Designing a minibinder for ribosomal protein bS16

The target was small ribosomal subunit protein bS16 from the Parcubacteria group.

Target sequence: MLVIRLQRIGKKHQAVFRIVLQDSRWKPQGKALEMLGFYNPHSKEKQIQTERVKFWISKGAQPSPTLHNMFVDAGIVTGEKVKHWQPKKGQAGKAKTEAKAEPVKEKIVAEASPAEVAS

Starting binder sequence: GEGEYELTYKEADEFQDQLADFRIKAAENGRPDISELREIVDNFKDVAQSEKADELYKIIDELFEKLENGEISEEDAAYDIVDLMYDYIDELFQ

Folding the sequences together gives this model.
Amino acid sequence: MLVIRLQRIGKKHQAVFRIVLQDSRWKPQGKALEMLGFYNPHSKEKQIQTERVKFWISKGAQPSPTLHNMFVDAGIVTGEKVKHWQPKKGQAGKAKTEAKAEPVKEKIVAEASPAEVAS
Amino acid sequence: GEGEYELTYKEADEFQDQLADFRIKAAENGRPDISELREIVDNFKDVAQSEKADELYKIIDELFEKLENGEISEEDAAYDIVDLMYDYIDELFQ
Repeated sequence: MLVIRLQRIGKKHQAVFRIVLQDSRWKPQGKALEMLGFYNPHSKEKQIQTERVKFWISKGAQPSPTLHNMFVDAGIVTGEKVKHWQPKKGQAGKAKTEAKAEPVKEKIVAEASPAEVAS
Repeated sequence: GEGEYELTYKEADEFQDQLADFRIKAAENGRPDISELREIVDNFKDVAQSEKADELYKIIDELFEKLENGEISEEDAAYDIVDLMYDYIDELFQ
């Protein structure tokens, strides 16, 4: 299965995250099939290759919950933001751990406006 | 955590995504949410139980103690813990 993940790079406390396409069975910090962007949380600089992201999502690639929510904010995908996976124990969270770990709406914003990252 | 090797690739991926989200939110908010980090660590302890994981948890507990004693900042403690957990997960799949 193809996935879109955040891949941490950089030095201690200076993390930068790459947005990468990978096979879900590959090491998260390993080789990528394609680089789709990055996010630097210090500078808050964000770059998303919107057309490549949309292409891979249309081919069934599943973005992580964090990236799904980021793509919703950027107008790249439509749908509601998702909550992160939680292992169990919660009364209300049980169904989410079984199905919602990486649920993503299979919708793509067909007429994606230029990604405008508003803070 | 037992069942598949301590962590499955899916669980490892989900925790690293949570750690990334935590780090991003900490920067956006200008401060880390220590209570959220403790929850992530507690959830990780439920699925990663081994001698190697116990070494990680000892170091994390020491960092939380230093934070409580005022010896390090919230940012330093939180980012150290995030980095330690990231590296631990990466090593499981080497």

All structures and effects on binding described here were computed by a prediction model, not measured in the laboratory.

1. The mutant D46L + D76H was predicted to be advantageous and became the running best. In the binder's second helix, D46 had made no lasting contact, whereas leucine rested against target P87. In the fourth helix, H76 only grazed target H13, which aspartate had lain against. The new nonpolar contact with proline was the likelier source of the gain, although neither change was tested alone.

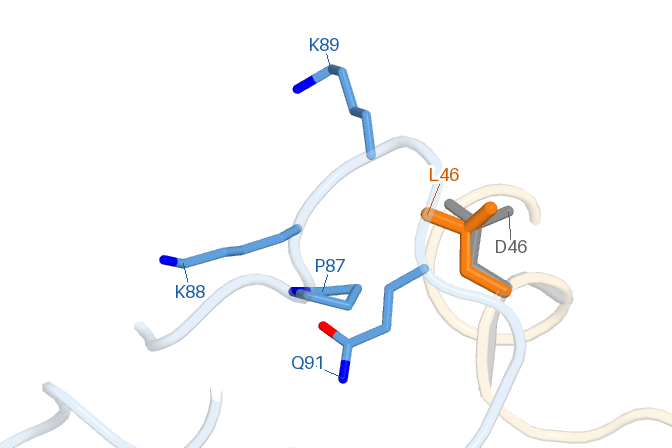
D46L beside target P87, K88 and K89, with the old binder laid onto the new pose, the old side chain gray, the new one orange and target residues blue. Throughout, dashed lines are the polar contacts of just the one model drawn; the discussion ignores those that don't recur across predictions.

2. R23I + E39R was predicted to be tolerated, leaving the running best as it was. In the first helix, isoleucine kept arginine's contact with target F17 and exchanged P41 for A15, while position 39 lost a faint contact with target Q86. The binder shifted, bringing its Q16 against target P28 and its I24 against target P41, but losing polar links that included the salt bridge from its D87 to target R8. Gains and losses may have cancelled.

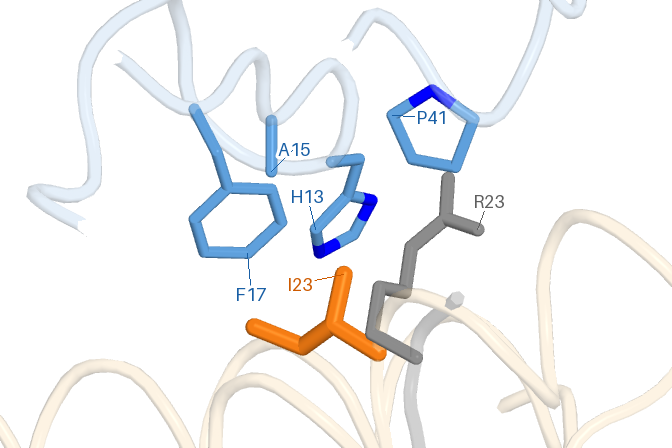
R23I with target A15, F17 and P41.

3. For K10R + H76D, the prediction was that the pair would be tolerated, and it was not kept. Neither basic residue at binder position 10 engaged the target steadily, and aspartate at 76 brushed target H13 as lightly as histidine had.

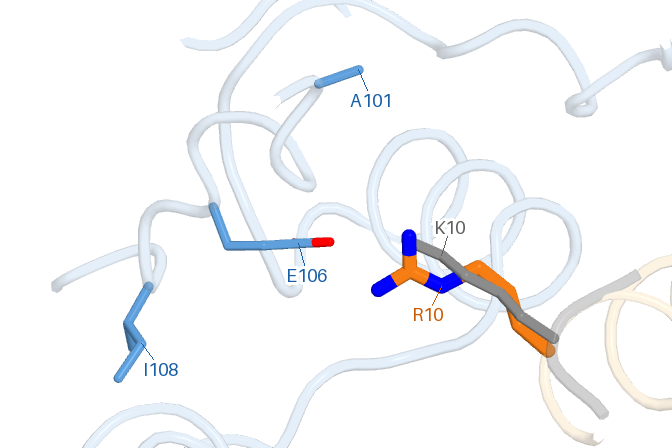
K10R with target A101, E106 and I108.

4. D13E + I24E was predicted to be severely damaging. Binder D13 had formed a salt bridge with target R5, and binder I24 had sat against the rings of target F17 and Y39. The mutant could not be placed reliably, so its contacts were unknown. A charge on that aromatic patch was a plausible cause, though lengthening the acid at 13 may also have mattered.

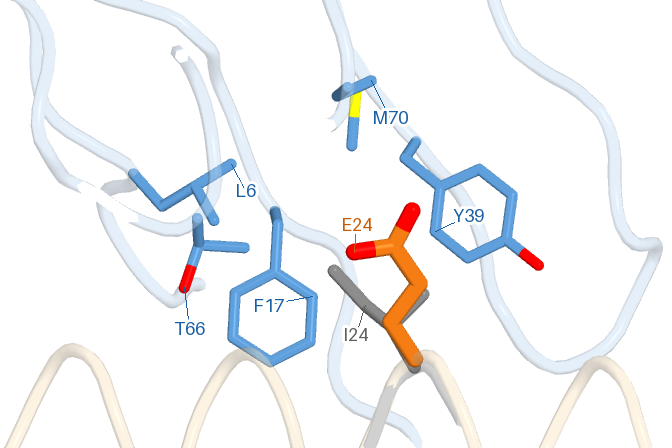
I24E near target L6, F17 and Y39, with the mutant laid onto the earlier design's pose.

5. Combining E6V + D21T was predicted to be damaging. Binder position 6, in a loop, stayed clear of the target. D21 in the first helix had nestled against target T66 and H84, hydrogen bonding to the histidine. Threonine hydrogen bonded to both but lost the close packing, suggesting that hydrogen bonds alone could not replace aspartate's fit or charge.

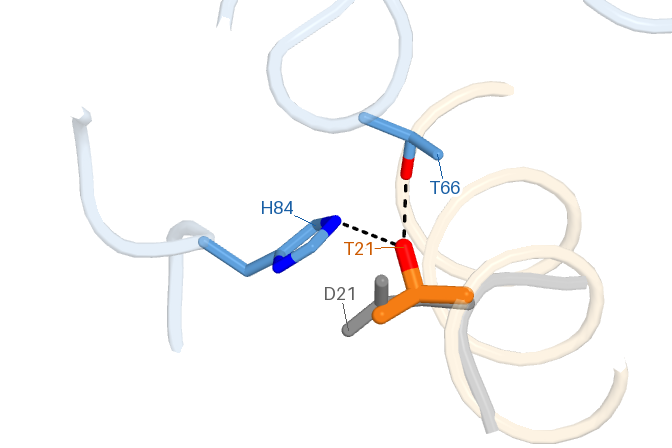
D21T with target T66 and H84.

6. The changes E11D + D83H were predicted to be tolerated and were not carried forward. The shorter acid at binder position 11 no longer reached target W85. In the fourth helix, histidine replaced the salt bridge to target R8 with a hydrogen bond, and traded a bond to the target H13 backbone for contact with K12. Binder D87 also lost its bridge to R8, so these charge pairs appeared dispensable here.

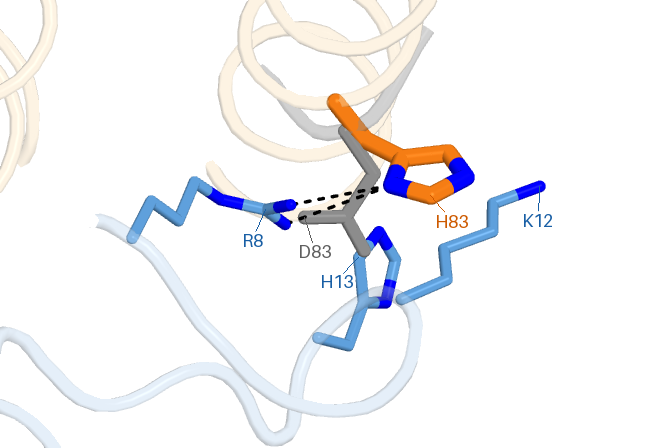
D83H with target R8, K12 and H13.

7. Y9H + D21Y + E28I, all in the first helix, was predicted to be damaging. Position 9 lost glancing contacts with target R25 and P28, while I28 made firmer contact with target Y39 than glutamate had. Y21 lay against target T66 but no longer engaged H84, perhaps because its ring was too bulky for aspartate's place.

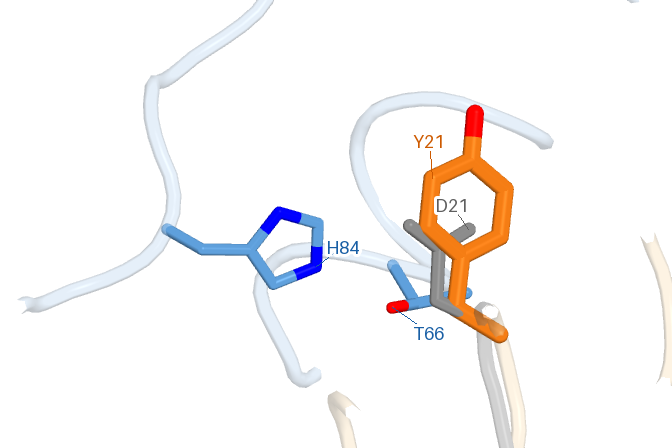
D21Y with target T66 and H84.

8. With D17E + I24M, the predicted effect was strongly damaging. Binder D17 had hydrogen bonded to target S64 and T66. The longer glutamate retained bonds to both and reached H84, while binder D21 lost its own bond to that histidine. Methionine at 24 left target F17, touching L6 and M70 as well as Y39. Either longer side chain may have disturbed the seating of the first helix, despite the new contacts.

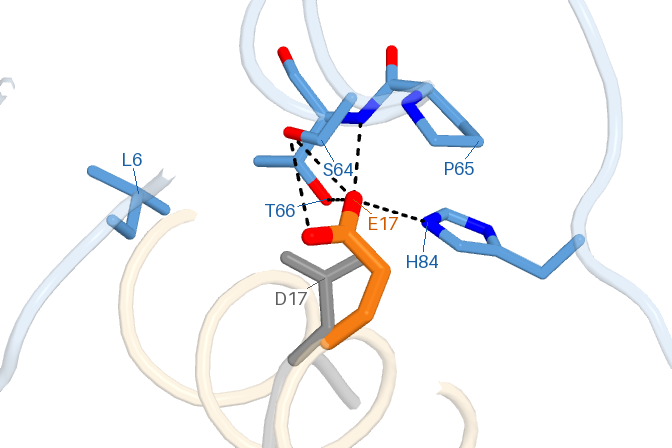
D17E with target S64, P65, T66 and H84.

9. Q49R + D90N was predicted to be advantageous, and this mutant became the running best. Arginine in a binder loop reached target G93, where glutamine had made no regular contact. In the fourth helix, N90 lay against target Q29 just as aspartate had, and binder D87 lost its salt bridge to target R8. These small differences did not clearly explain the gain.

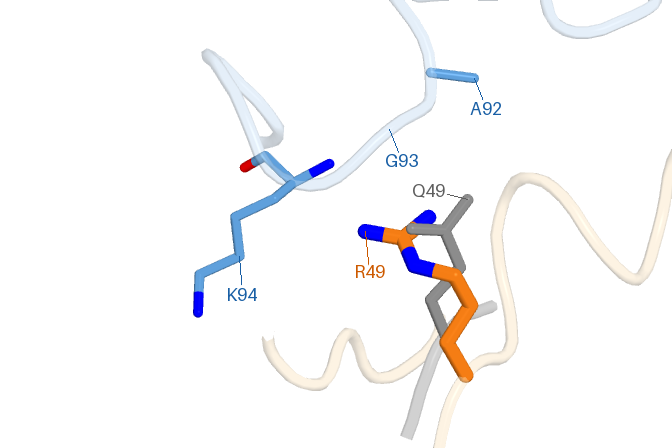
Q49R with target A92, G93 and K94.

10. The mutant Y5W + K10L + D83S was predicted to be highly damaging, and no dependable binding arrangement emerged. Binder Y5 had only skimmed target G93 and K94, and binder K10 had no stable partner. D83 had held target R8 and the H13 backbone. Serine may have been too short to substitute as histidine had, but the other changes could not be excluded.

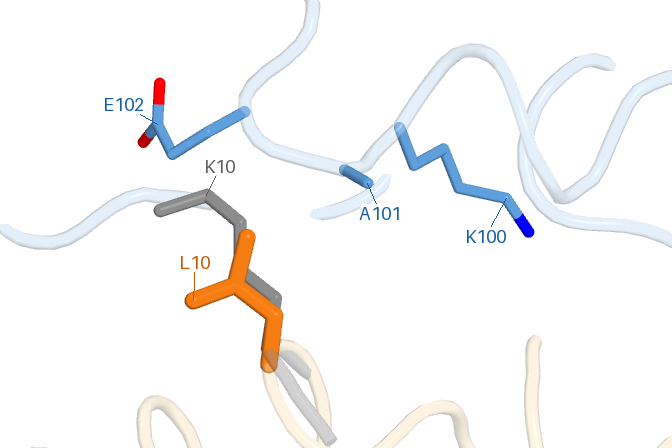
K10L near target K100, A101 and E102, with the mutant laid onto the earlier design's pose.

11. D17Q + D21L + R49F was predicted to be very damaging. Q17 kept a hydrogen bond to target S64 but left T66 and H84 for R5 and L6. L21 touched only target T66, F49 lost target G93, and the binder moved. Removing both aspartates probably dismantled the polar network around T66 and H84.

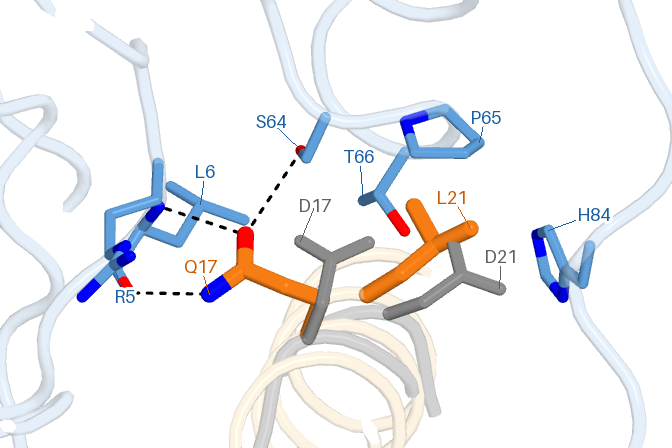
D17Q and D21L with target R5, L6, S64, T66 and H84.

12. The pair K10I + R23N was predicted to be damaging. Binder position 10 again made no sustained contact. Asparagine at 23 retained target F17 but lost P41, without reaching A15 as isoleucine had. The binder shifted much as in mutant 2, and its D21 lost the bond to target H84. A short polar side chain may have covered this nonpolar surface poorly.

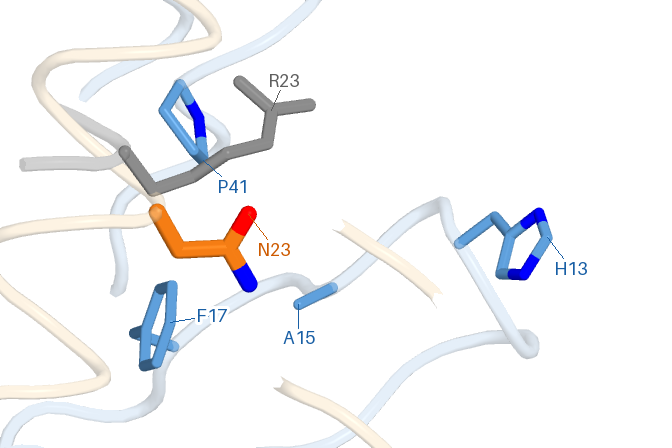
R23N with target A15, F17 and P41.

13. Together, A20G + A27L + E28Y were predicted to be severely damaging, and the complex could not be modelled with confidence. In the first helix, A20 had fitted against target L6 and F17, A27 had met target P41 and bonded through its backbone to K44, and E28 had made only marginal contacts. Glycine could have weakened the helix and left a gap, or the larger residues could have crowded the target.

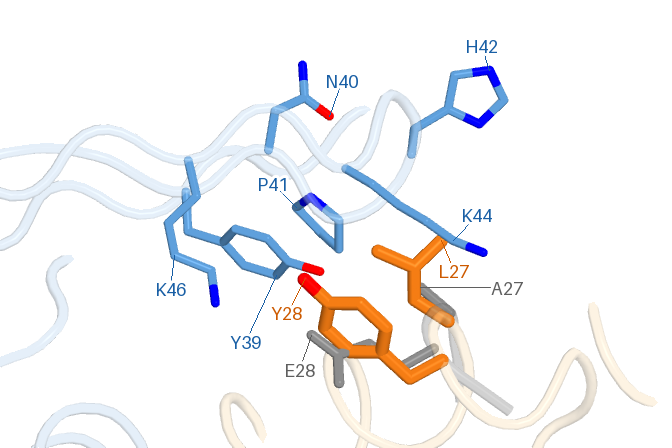
A27L and E28Y near target Y39, P41, H42 and K44, with the mutant laid onto the earlier design's pose.

14. K10Q + I24T was predicted to be strongly damaging. Binder position 10 remained out of contact, while the smaller, more polar threonine at 24 kept target Y39 but lost F17. As with methionine, the decline accompanied a loss of F17, suggesting that position 24 needed to cover both rings.

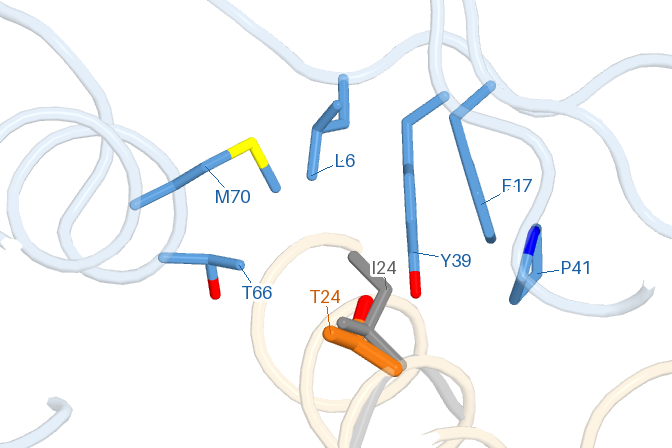
I24T with target F17, Y39 and P41.

15. I24L + F93Y was predicted to be tolerated, and the running best stood. Leucine preserved contact with both target F17 and Y39, consistent with a need for a branched hydrocarbon of this size. Near the binder's C terminus, tyrosine kept phenylalanine's backbone hydrogen bond to target K27 and settled against K27 and P28, without evident benefit.

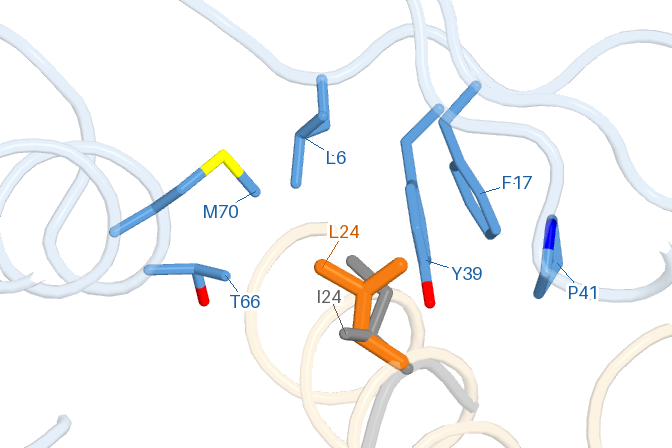
I24L with target F17, Y39 and P41.

16. The mutant E6L + R23L + H76D was predicted to be advantageous and took over as the running best. Binder L6, like the glutamate, had no steady partner. Leucine at 23 gave up target P41 but spanned R8, A15 and F17, and the restored D76 hydrogen bonded to target H13. As the binder shifted, its Q16, I24 and A27 met target P28, P41 and H42, respectively, while its D80 and D83 lost bonds to H13. Mutants 2 and 12 had moved similarly without benefit, so leucine's broader nonpolar contact may have made the difference, though it was not tested alone.

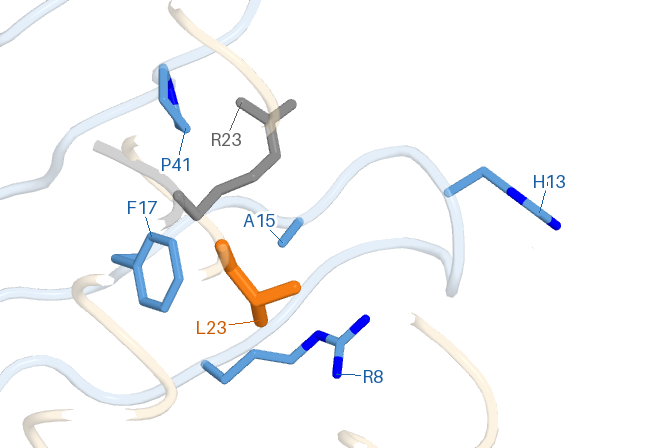
R23L with target R8, A15, F17 and P41.

17. For G1F + N90S, the prediction was heavily damaging. Neither residue at the binder's N terminus touched the target consistently. N90 had by now come to lie against target K27 and Q29, hydrogen bonding to the Q29 backbone. Serine made none of these contacts, the binder moved, and its E91 lost a salt bridge to K27. The shorter side chain probably failed to secure this end of the fourth helix.

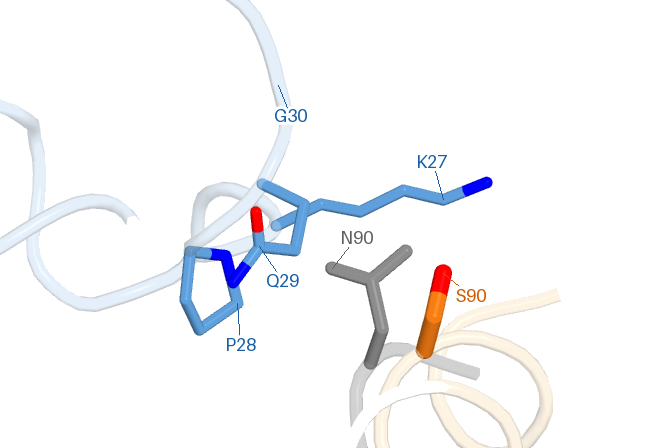
N90S with target K27, P28 and Q29.

18. E2K + F93W was predicted to be damaging. Binder position 2 stayed off the interface. F93 had lain along the target loop from R25 to P28, and tryptophan kept most of this contact while adding hydrogen bonds to the loop's backbone. However, the binder shifted, its Y9 left target R25, and its N90 lost target K27 and the Q29 backbone bond. The larger ring may have gained its bonds at its neighbours' expense.

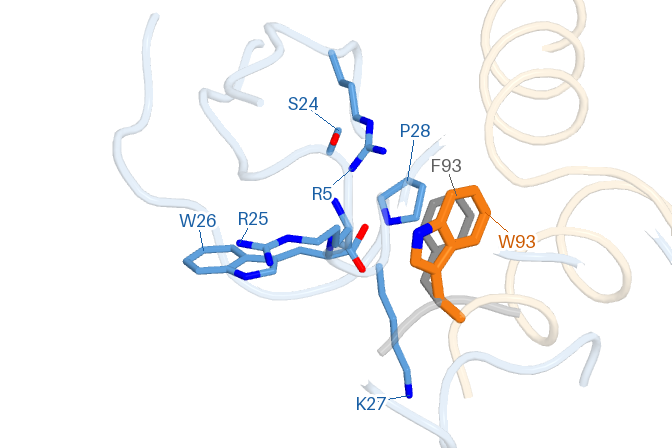
F93W with target R25, W26, K27 and P28.

The best design overall was mutant 16, which carried E6L + R23L + D46L + Q49R + D90N relative to the start, with position 76 back at aspartate. It was predicted to bind far better than the starting design, and its interface was modelled with confidence.

Final binder sequence: GEGEYLLTYKEADEFQDQLADFLIKAAENGRPDISELREIVDNFKLVARSEKADELYKIIDELFEKLENGEISEEDAAYDIVDLMYDYINELFQ

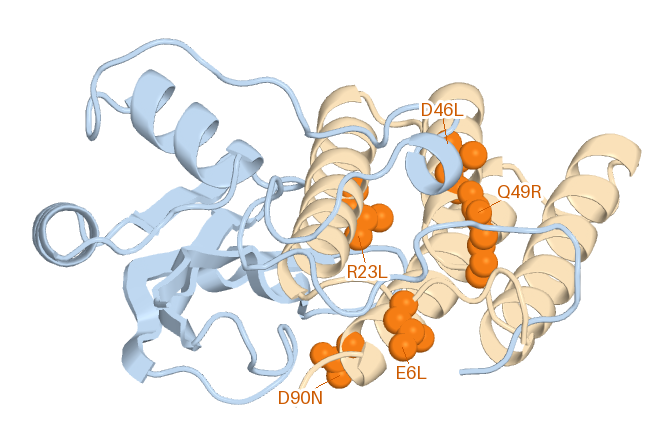
The final complex, with the target pale blue, the binder pale orange and side chains that differ from the start as orange spheres.

For this target, the predictions favored a first helix presenting a compact nonpolar face to the surface around F17, Y39 and P41: alanine at binder positions 20 and 27, leucine at 23, and isoleucine or leucine at 24. Beside it, they favored aspartates at binder positions 17 and 21 for target S64, T66 and H84, and retained D13 opposite target R5.

Farther out, the favored design placed leucine at 46 against target P87, and asparagine at 90 and phenylalanine at 93 along the target loop from R25 to Q29. Binder D76, D80 and D83 met target H13, K12 and R8, although histidine was accommodated at 76 and 83.

Mutants were disfavored when they put polar residues or methionine at 24, replaced either aspartate at 17 or 21, or introduced asparagine at 23, serine at 83 or 90, tryptophan at 93, or glycine at 20 with bulk at 27 and 28. Because the changes came in combinations, each of these preferences remained an inference. Overall, the predictions favored side chains that fitted without displacing their neighbours over those that merely added contacts.